The starting design is a 125-residue nanobody whose three binding loops rest on a mostly helical face of its target, a hemerythrin-like domain-containing protein from Thioalkalivibrio.

Target: MPYLAWSDELDTHIPELDAQHRVMIEHVNRLAAAASSGSSRQIREAMAALADCVRQHFAFEERVLEMIDFAGLEEHRQTHRNILAELDDYRARLETASPAEAEELVDTLGPWVVEHIRHDDVDFGPTVREWLRDAAPPNDPFRQLVGDS

Starting binder: QVQLQESGGGLVQPGGSLRLSCAASGFTLRYDSMSWVRQAPGEGREWVSYINGLRGRTYYADSVKGRFTIARDNVKNTLYLLMDSLKSDDTAVYYCARHGATLHSRPYDLGFAVWGQGTQVTVSS

Folding the sequences together gives this model.
């Protein structure tokens, strides 16, 4: 059983956003499995992959919000910077954690990822869904960015 | 609308048992870390028990360890506190609370995002 299973309530109905959230969940599950194995090497590798995934995902979100001139873009960027700093601290803690401490640290990941998904859906989800509905033909740059995953 | 509603409190004799319920609406409980917190008249809030969002790892305050059990029913979207061997010191309003979802959260933190309205537990002869 995976640590965090996808369910319909996580669906934002924005295809590329949903696709990236699924990839993020895959990385979270790999880190949880690595922590259960007790292998420091596997934990470091899974954590590095998750961190890269989160950075790329945040860059995608900011590009989407920039394309639609979203009024809250700079606030969203600041939130992302704060989250990335939190993730850096978390990664440092994981590097020195005992197996028991690593399991405790993993326990925070599920709620954290789900809250990010929920926040996106509430904050900018309605605006992005509206723009996606109104996008012209299939080759519209906005539709290409968020609509076909 | 995110809401938590406690029930199941009441008057009970020392040594008795109660089961408190906390019905969650507006979110799926299984993803969130949850606590029971209590407040006796004229006292500060005291953390009682915690259950982790996905793995269901549980923690208890020393004052209730061995007597209380936190449990979650993801189908009913309901959190429970099973209280046995109740003492007069357990008299309080009991709240369920949803933790903030940060990577800094700890089981016994009182930095809660959402609170219920509480249910009164009175232990007296």
């Amino acid at each position: 059983m995976p640590y965090l299973a996808w369910s319909d309530e996580l669906d934002t109905h924005i295809p590329e956003l949903d696709a990236q959230h699924r990839v993020m969940i895959e990385h979270v599950n790999r880190l949880a499995a690595a922590a259960s194995s007790g292998s420091s090497r596997q934990i470091r590798e899974a954590m590095a992959a998750l961190a890269d995934c989160v950075r790329q995902h945040f860059a995608f979100e900011e590009r989407v919000l920039e394309m639609i001139d979203f009024a809250g873009l700079e606030e969203h960027r600041q939130t992302h910077r704060n989250i990335l700093a939190e993730l850096d601290d978390y990664r440092a803690r994981l590097e020195t954690a005992s197996p028991a401490e690593a399991e405790e640290l993993v326990d925070t990941l599920g709620p954290w990822v789900v809250e990010h998904i929920r926040h996106d859906d509430v904050d900018f989800g309605p605006t992005v869904r509206e723009w996606l509905r109104d996008a012209a033909p299939p080759n519209d740059p906005f539709r290409q960015l968020v609509g076909d995953s | 609308q995110v809401q938590l509603q406690e029930s199941g409190g009441g008057l009970v004799q020392p040594g008795g048992s109660l089961r408190l319920s906390c019905a969650a609406s507006g979110f799926t409980l299984r993803y969130d870390s949850m606590s029971w917190v209590r407040q006796a008249p004229g006292e500060g809030r005291e953390w009682v028990s915690y259950i982790n969002g996905l793995r269901g790892r549980t923690y208890y305050a020393d004052s209730v360890k061995g007597r209380f059990t936190i449990a979650r029913d993801n189908v009913k979207n309901t959190l429970y506190l099973l209280m046995d061997s109740l003492k007069s010191d357990d008299t309080a309003v009991y709240y369920c609370a949803r933790h903030g979802a940060t990577l800094h959260s700890r089981p016994y933190d009182l930095g809660f995002a959402v609170w219920g309205q509480g249910t009164q537990v009175t232990v007296s002869s």

Numbering is sequential along each chain. CDR1 lies against the target's N-terminal stretch and R118, CDR2 meets its acidic E103 and D107, and CDR3 reaches across to its L87, Y90 and W112. All structures and binding effects here come from computation, not measurement. Each trial edits the parent, the best design so far.

What happens to binding when the binder carries R57N and A101M? R57 forms a salt bridge with target D107, and A101 nestles against target P111 and E115.

Prediction: Binding probably deteriorates sharply, and no reliable pose emerges. Lost charge or crowding by methionine could be responsible.

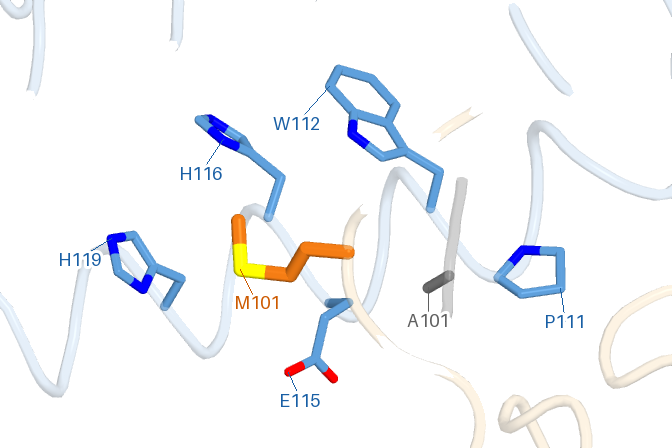
A101M with target P111, W112 and E115; close-ups show old side chains in gray, new ones in orange and target residues in blue. Each close-up shows one of several predicted models, with close polar atoms joined by dashes; only those that persist from model to model count as bonds in the text.

Is the variant with R55I and A101Y going to bind worse? R55 leans on target Y3 and pairs with target E103 and D107, while A101 sits against target P111 and E115.

Prediction: Yes, much worse, with no trustworthy placement. Again an arginine is lost as the alanine grows, so the two possible causes stay entangled.

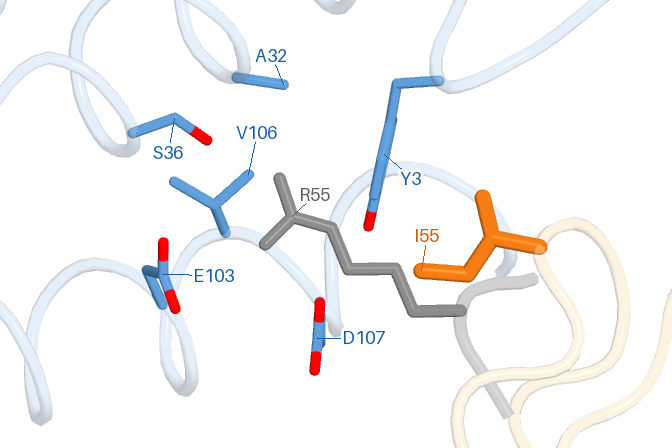
R55I with target Y3, E103 and D107.

Can you say what S33R and L103I do to the interaction? S33 grazes target P111. L103 fits among target E86, L87, Y90 and W112, with backbone hydrogen bonds to E86 and R93.

Prediction: They loosen it greatly, leaving the pose uncertain. Arginine may be too large here, or isoleucine, which branches nearer the backbone, may fit leucine's place poorly.

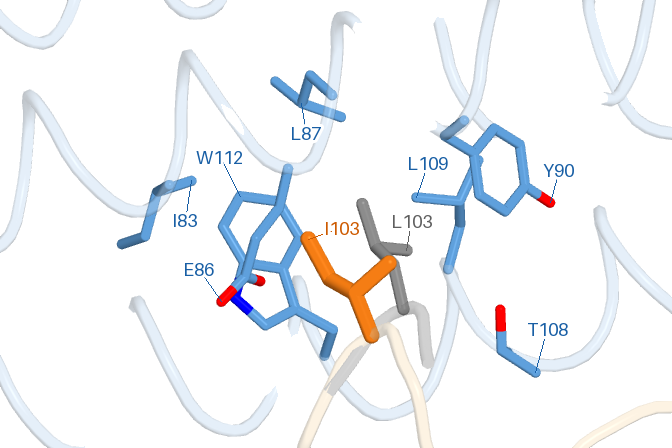
L103I with target L87, Y90 and W112.

Is the interaction likely to be reinforced by L54H and L103V? L54 touches target Y3, L4 and G110, and L103 occupies the target's hydrophobic patch around Y90.

Prediction: No, likely badly undermined. Without a dependable pose, we can only suspect that valine underfills the patch or that histidine suits its neighbours poorly.

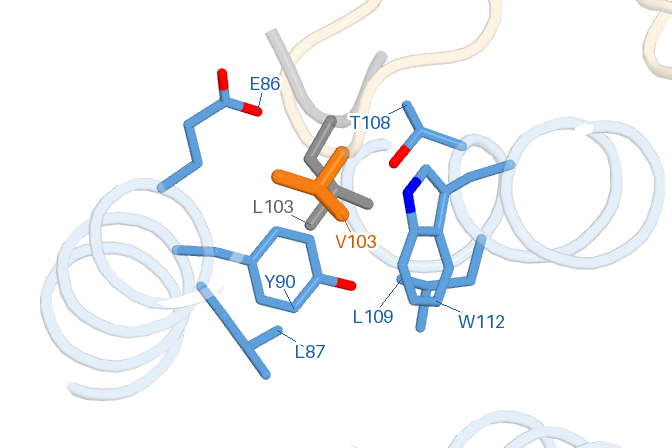
L103V with target L87, Y90 and W112.

Does the variant with F27D and H104E hold on more tightly? F27 just brushes target R118, and H104 rests on target E86.

Prediction: Seemingly not; its grip stays similar. D27 gains a salt bridge to target R118 as D32 loses its own, and E104 only skims target R93. Binder T28 and Y31 also lose contacts with target E9. Gains and losses may cancel.

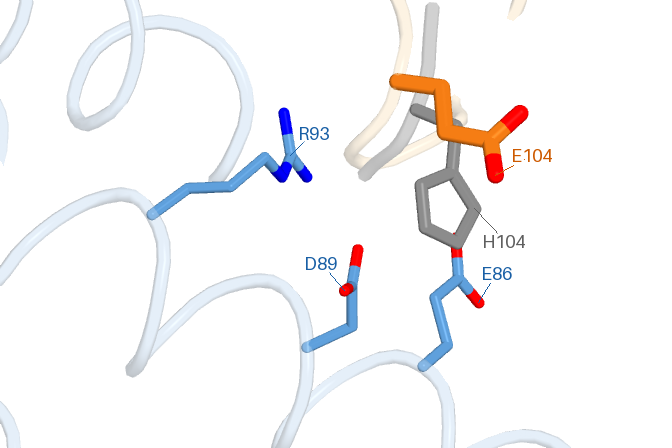
H104E with target E86, D89 and R93.

Is the variant with R57F and L103I an upgrade or a downgrade? R57 pairs with target D107, and L103 lies against target L87, Y90 and W112.

Prediction: A steep downgrade, with no convincing pose. Both replacements are hydrophobic, but charge and exact shape may matter more.

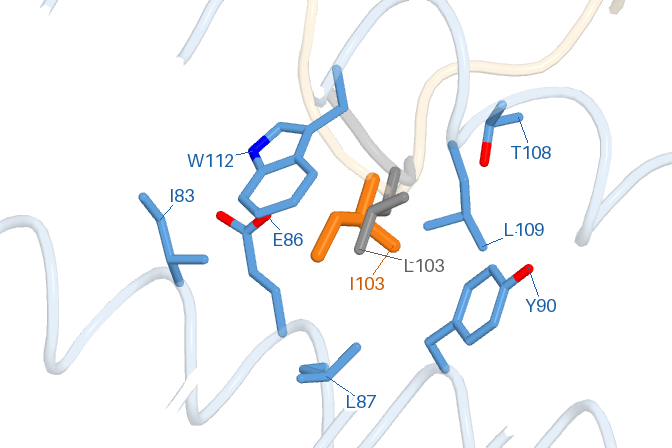
L103I with target E86, L87, Y90 and W112.

What happens to binding with D32Y and S33N? D32 makes a salt bridge to target R118, while S33 hardly reaches target P111.

Prediction: Binding probably improves, and this becomes the parent. Y32 covers target P111, V114 and E115, hydrogen-bonding to E115, while N33 bonds to the backbone of target D107. Binder G26 gains a backbone bond to target R118, and binder R98 no longer sits close to that like charge. Together these plausibly outweigh the salt bridges lost at D32 and R57.

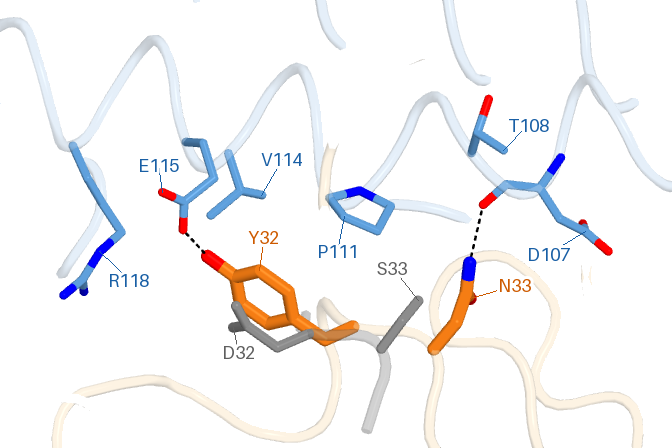
D32Y and S33N with target D107, P111, V114 and E115.

Is the variant with Y50F and S105G going to bind worse? Y50 and S105 make only glancing contact with target D107 and T108, respectively.

Prediction: No, about equally, so the parent stays. F50 has no lasting contact, and G105 makes a backbone hydrogen bond to target R93. Nearby CDR3 residues gain contacts too, perhaps offset by those R55 loses with target E103.

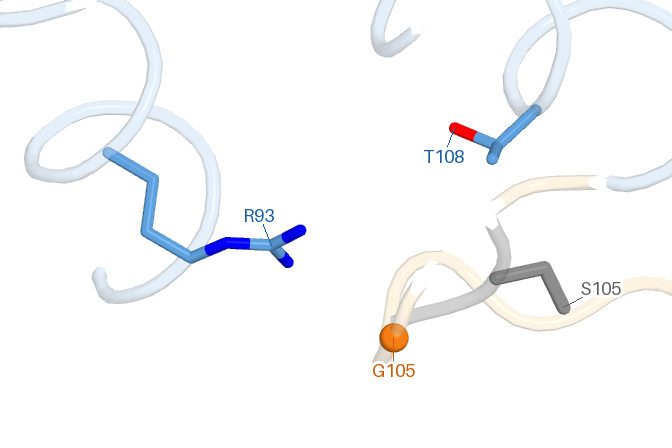
S105G with target R93 and T108.

What do H104Y and P107R do to the interaction? In this parent, H104 hydrogen-bonds to target R93, and P107 touches target E104.

Prediction: Nothing notable; the interaction holds. Y104 lies against target E86 and R93 and bonds to D89, while R107 pairs with target E104. Exposed polar contacts may barely repay the cost of displacing water. Neither edit is kept.

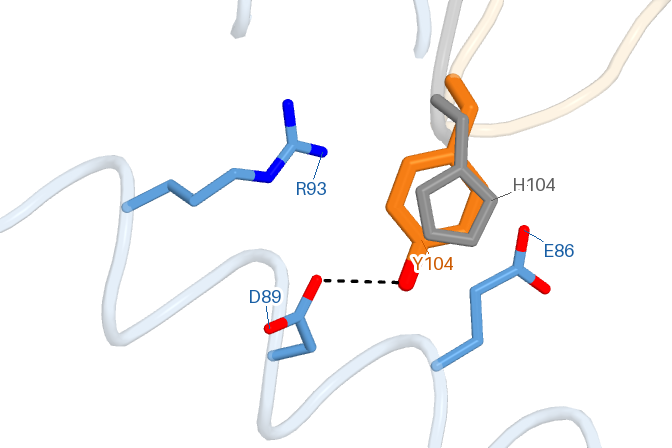
H104Y with target E86, D89 and R93.

Are Y32R and T102I likely to reinforce the interaction? Y32 spans target P111, V114 and E115, whereas T102 scarcely meets target T108.

Prediction: No, they likely undermine it severely, and no pose is credible. Losing the ring's packing is a plausible cause, though isoleucine could also disturb CDR3.

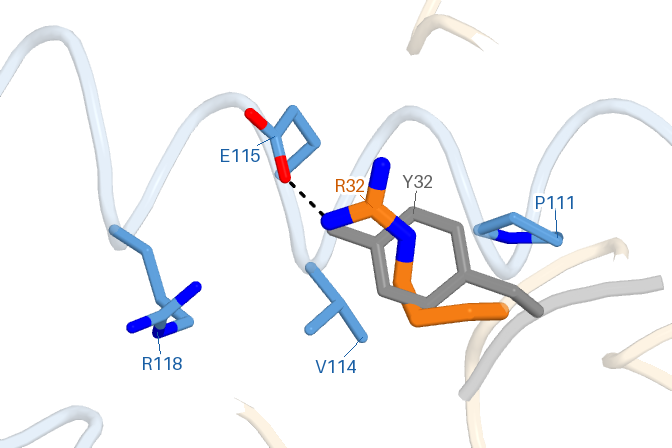
Y32R with target P111, V114 and E115.

Does the variant with N52S and L54G hold the target more tightly? N52 touches and hydrogen-bonds to target D107, and L54 now rests on target Y3, L4 and V106.

Prediction: Seemingly yes, by a wide margin, and both edits carry forward. S52 still touches target D107, while G54 merely grazes target Y3. Binder R57 regains its salt bridge to target D107 and settles against E103. Smaller residues, with glycine's backbone freedom, may let CDR2 seat better.

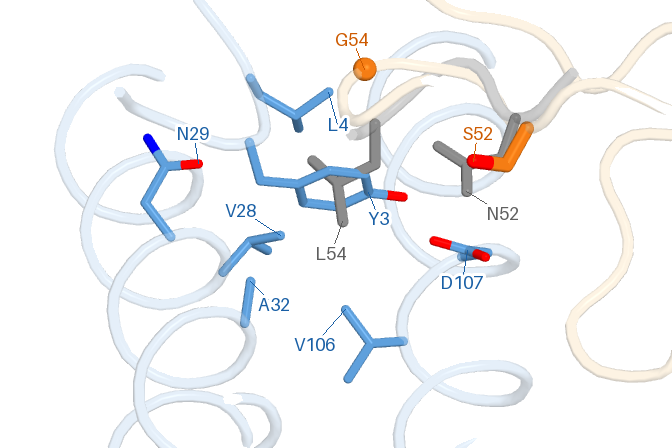
L54G and N52S with target Y3, L4, V106 and D107.

Are H104F and P107Y an upgrade or a downgrade? H104 bonds to target R93, and P107 has no persistent contact in this parent.

Prediction: An upgrade, and the new parent. F104 lies against target D89, Y90 and R93, and Y107 against target E104. Binder S52 gains a hydrogen bond to target D107. The added aromatic surface may more than repay the hydrogen bonds lost to target R93 and R118.

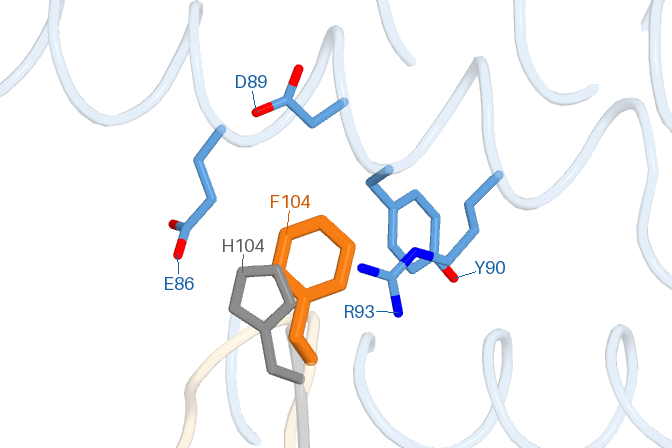
H104F with target D89, Y90 and R93.

What happens to binding with Y31W and R55T? Y31 fits against target L4, E9, L10 and V114, hydrogen-bonding to A5 and S7. R55 touches target Y3 and V106 and bridges E103 and D107.

Prediction: Binding probably deteriorates greatly. W31 keeps most of the packing but trades tyrosine's hydrogen bonds for one to target E9. T55 still touches target Y3 and bonds to D107, but carries no charge. Either loss could be costly.

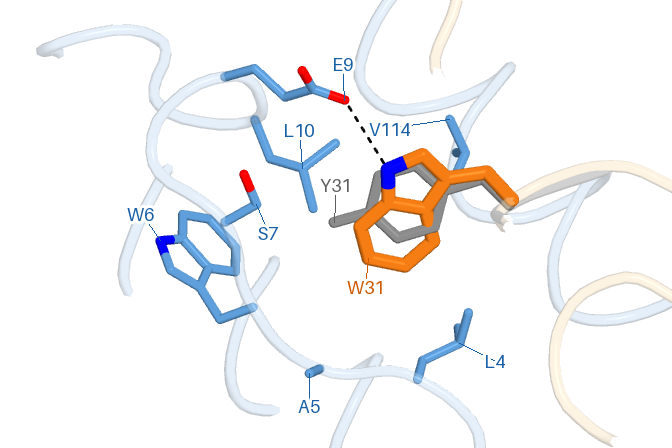
Y31W with target L4, A5, S7, E9 and L10.

Will the variant with Y50N and R57S bind worse? Y50 skims target D107, while R57 pairs with that acid and leans on target E103.

Prediction: Yes, far worse. N50 finds no stable partner, S57 hardly reaches target D107, and binder Y32 and R55 lose some packing. The missing salt bridge is a likely contributor, though Y50 may also support the loops.

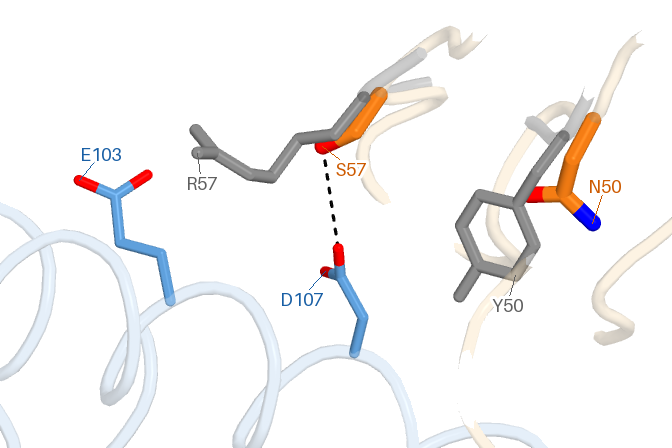
R57S and Y50N with target E103 and D107.

What would you say R57Y and L103S do to the interaction? R57 engages target E103 and D107. L103 fills the target's hydrophobic patch and makes a backbone bond to target T108.

Prediction: They loosen it drastically, and the binder shifts. Y57 makes no lasting contact, S103 bonds to target E86, and binder Y31 loses several contacts. Binder F104 now meets target W112, apparently without making up for the leucine.

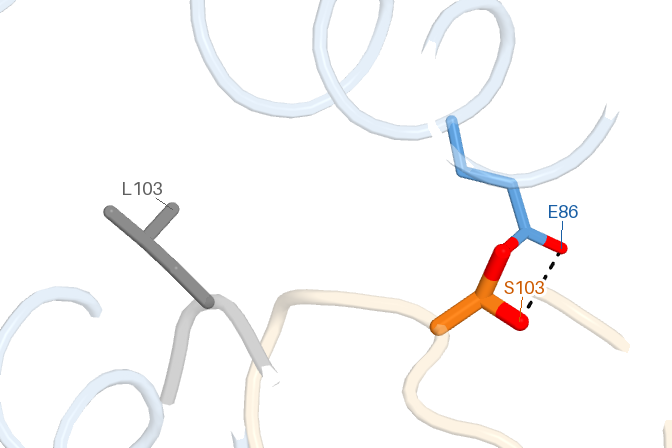
L103S with target E86, the old binder laid onto the new pose.

Is the interaction likely to be reinforced by R55K and L103I? R55 bridges target E103 and D107 and bonds to the E103 backbone, while L103 sits among target E86, L87, Y90 and W112.

Prediction: No, likely heavily undermined, with no reliable pose. Charge and hydrophobicity are preserved, which suggests that side-chain geometry matters at one or both positions.

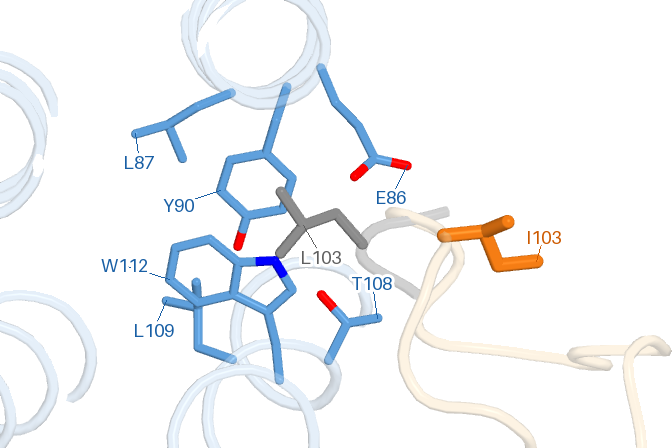
L103I with target L87, Y90 and W112, the variant laid onto the parent's pose.

The best design overall carries D32Y, S33N, N52S, L54G, H104F and P107Y. Its interface is confidently modelled, and it is predicted to bind far better than the start.

Final binder: QVQLQESGGGLVQPGGSLRLSCAASGFTLRYYNMSWVRQAPGEGREWVSYISGGRGRTYYADSVKGRFTIARDNVKNTLYLLMDSLKSDDTAVYYCARHGATLFSRYYDLGFAVWGQGTQVTVSS

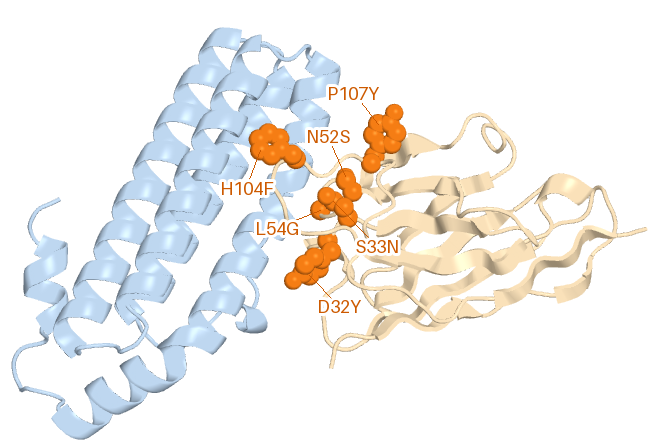
The final complex, with the target pale blue, the binder pale orange and changed side chains as orange spheres.

What does this target want? Edits always come in pairs here, so each residue's share is an inference. In CDR1, the predictions favor tyrosines at 31 and 32 that both pack and hydrogen-bond, with N33 reaching the target's backbone. In CDR2, they favor small residues at 52 and 54, and arginines at 55 and 57 facing target E103 and D107. In CDR3, they favor a small A101, leucine at 103 against target L87, Y90 and W112, and aromatic rings at 104 and 107, with R106 pairing with target E104. They argue against enlarging binder A101 or replacing Y31, Y32, R55, R57 or L103, even with close chemical relatives.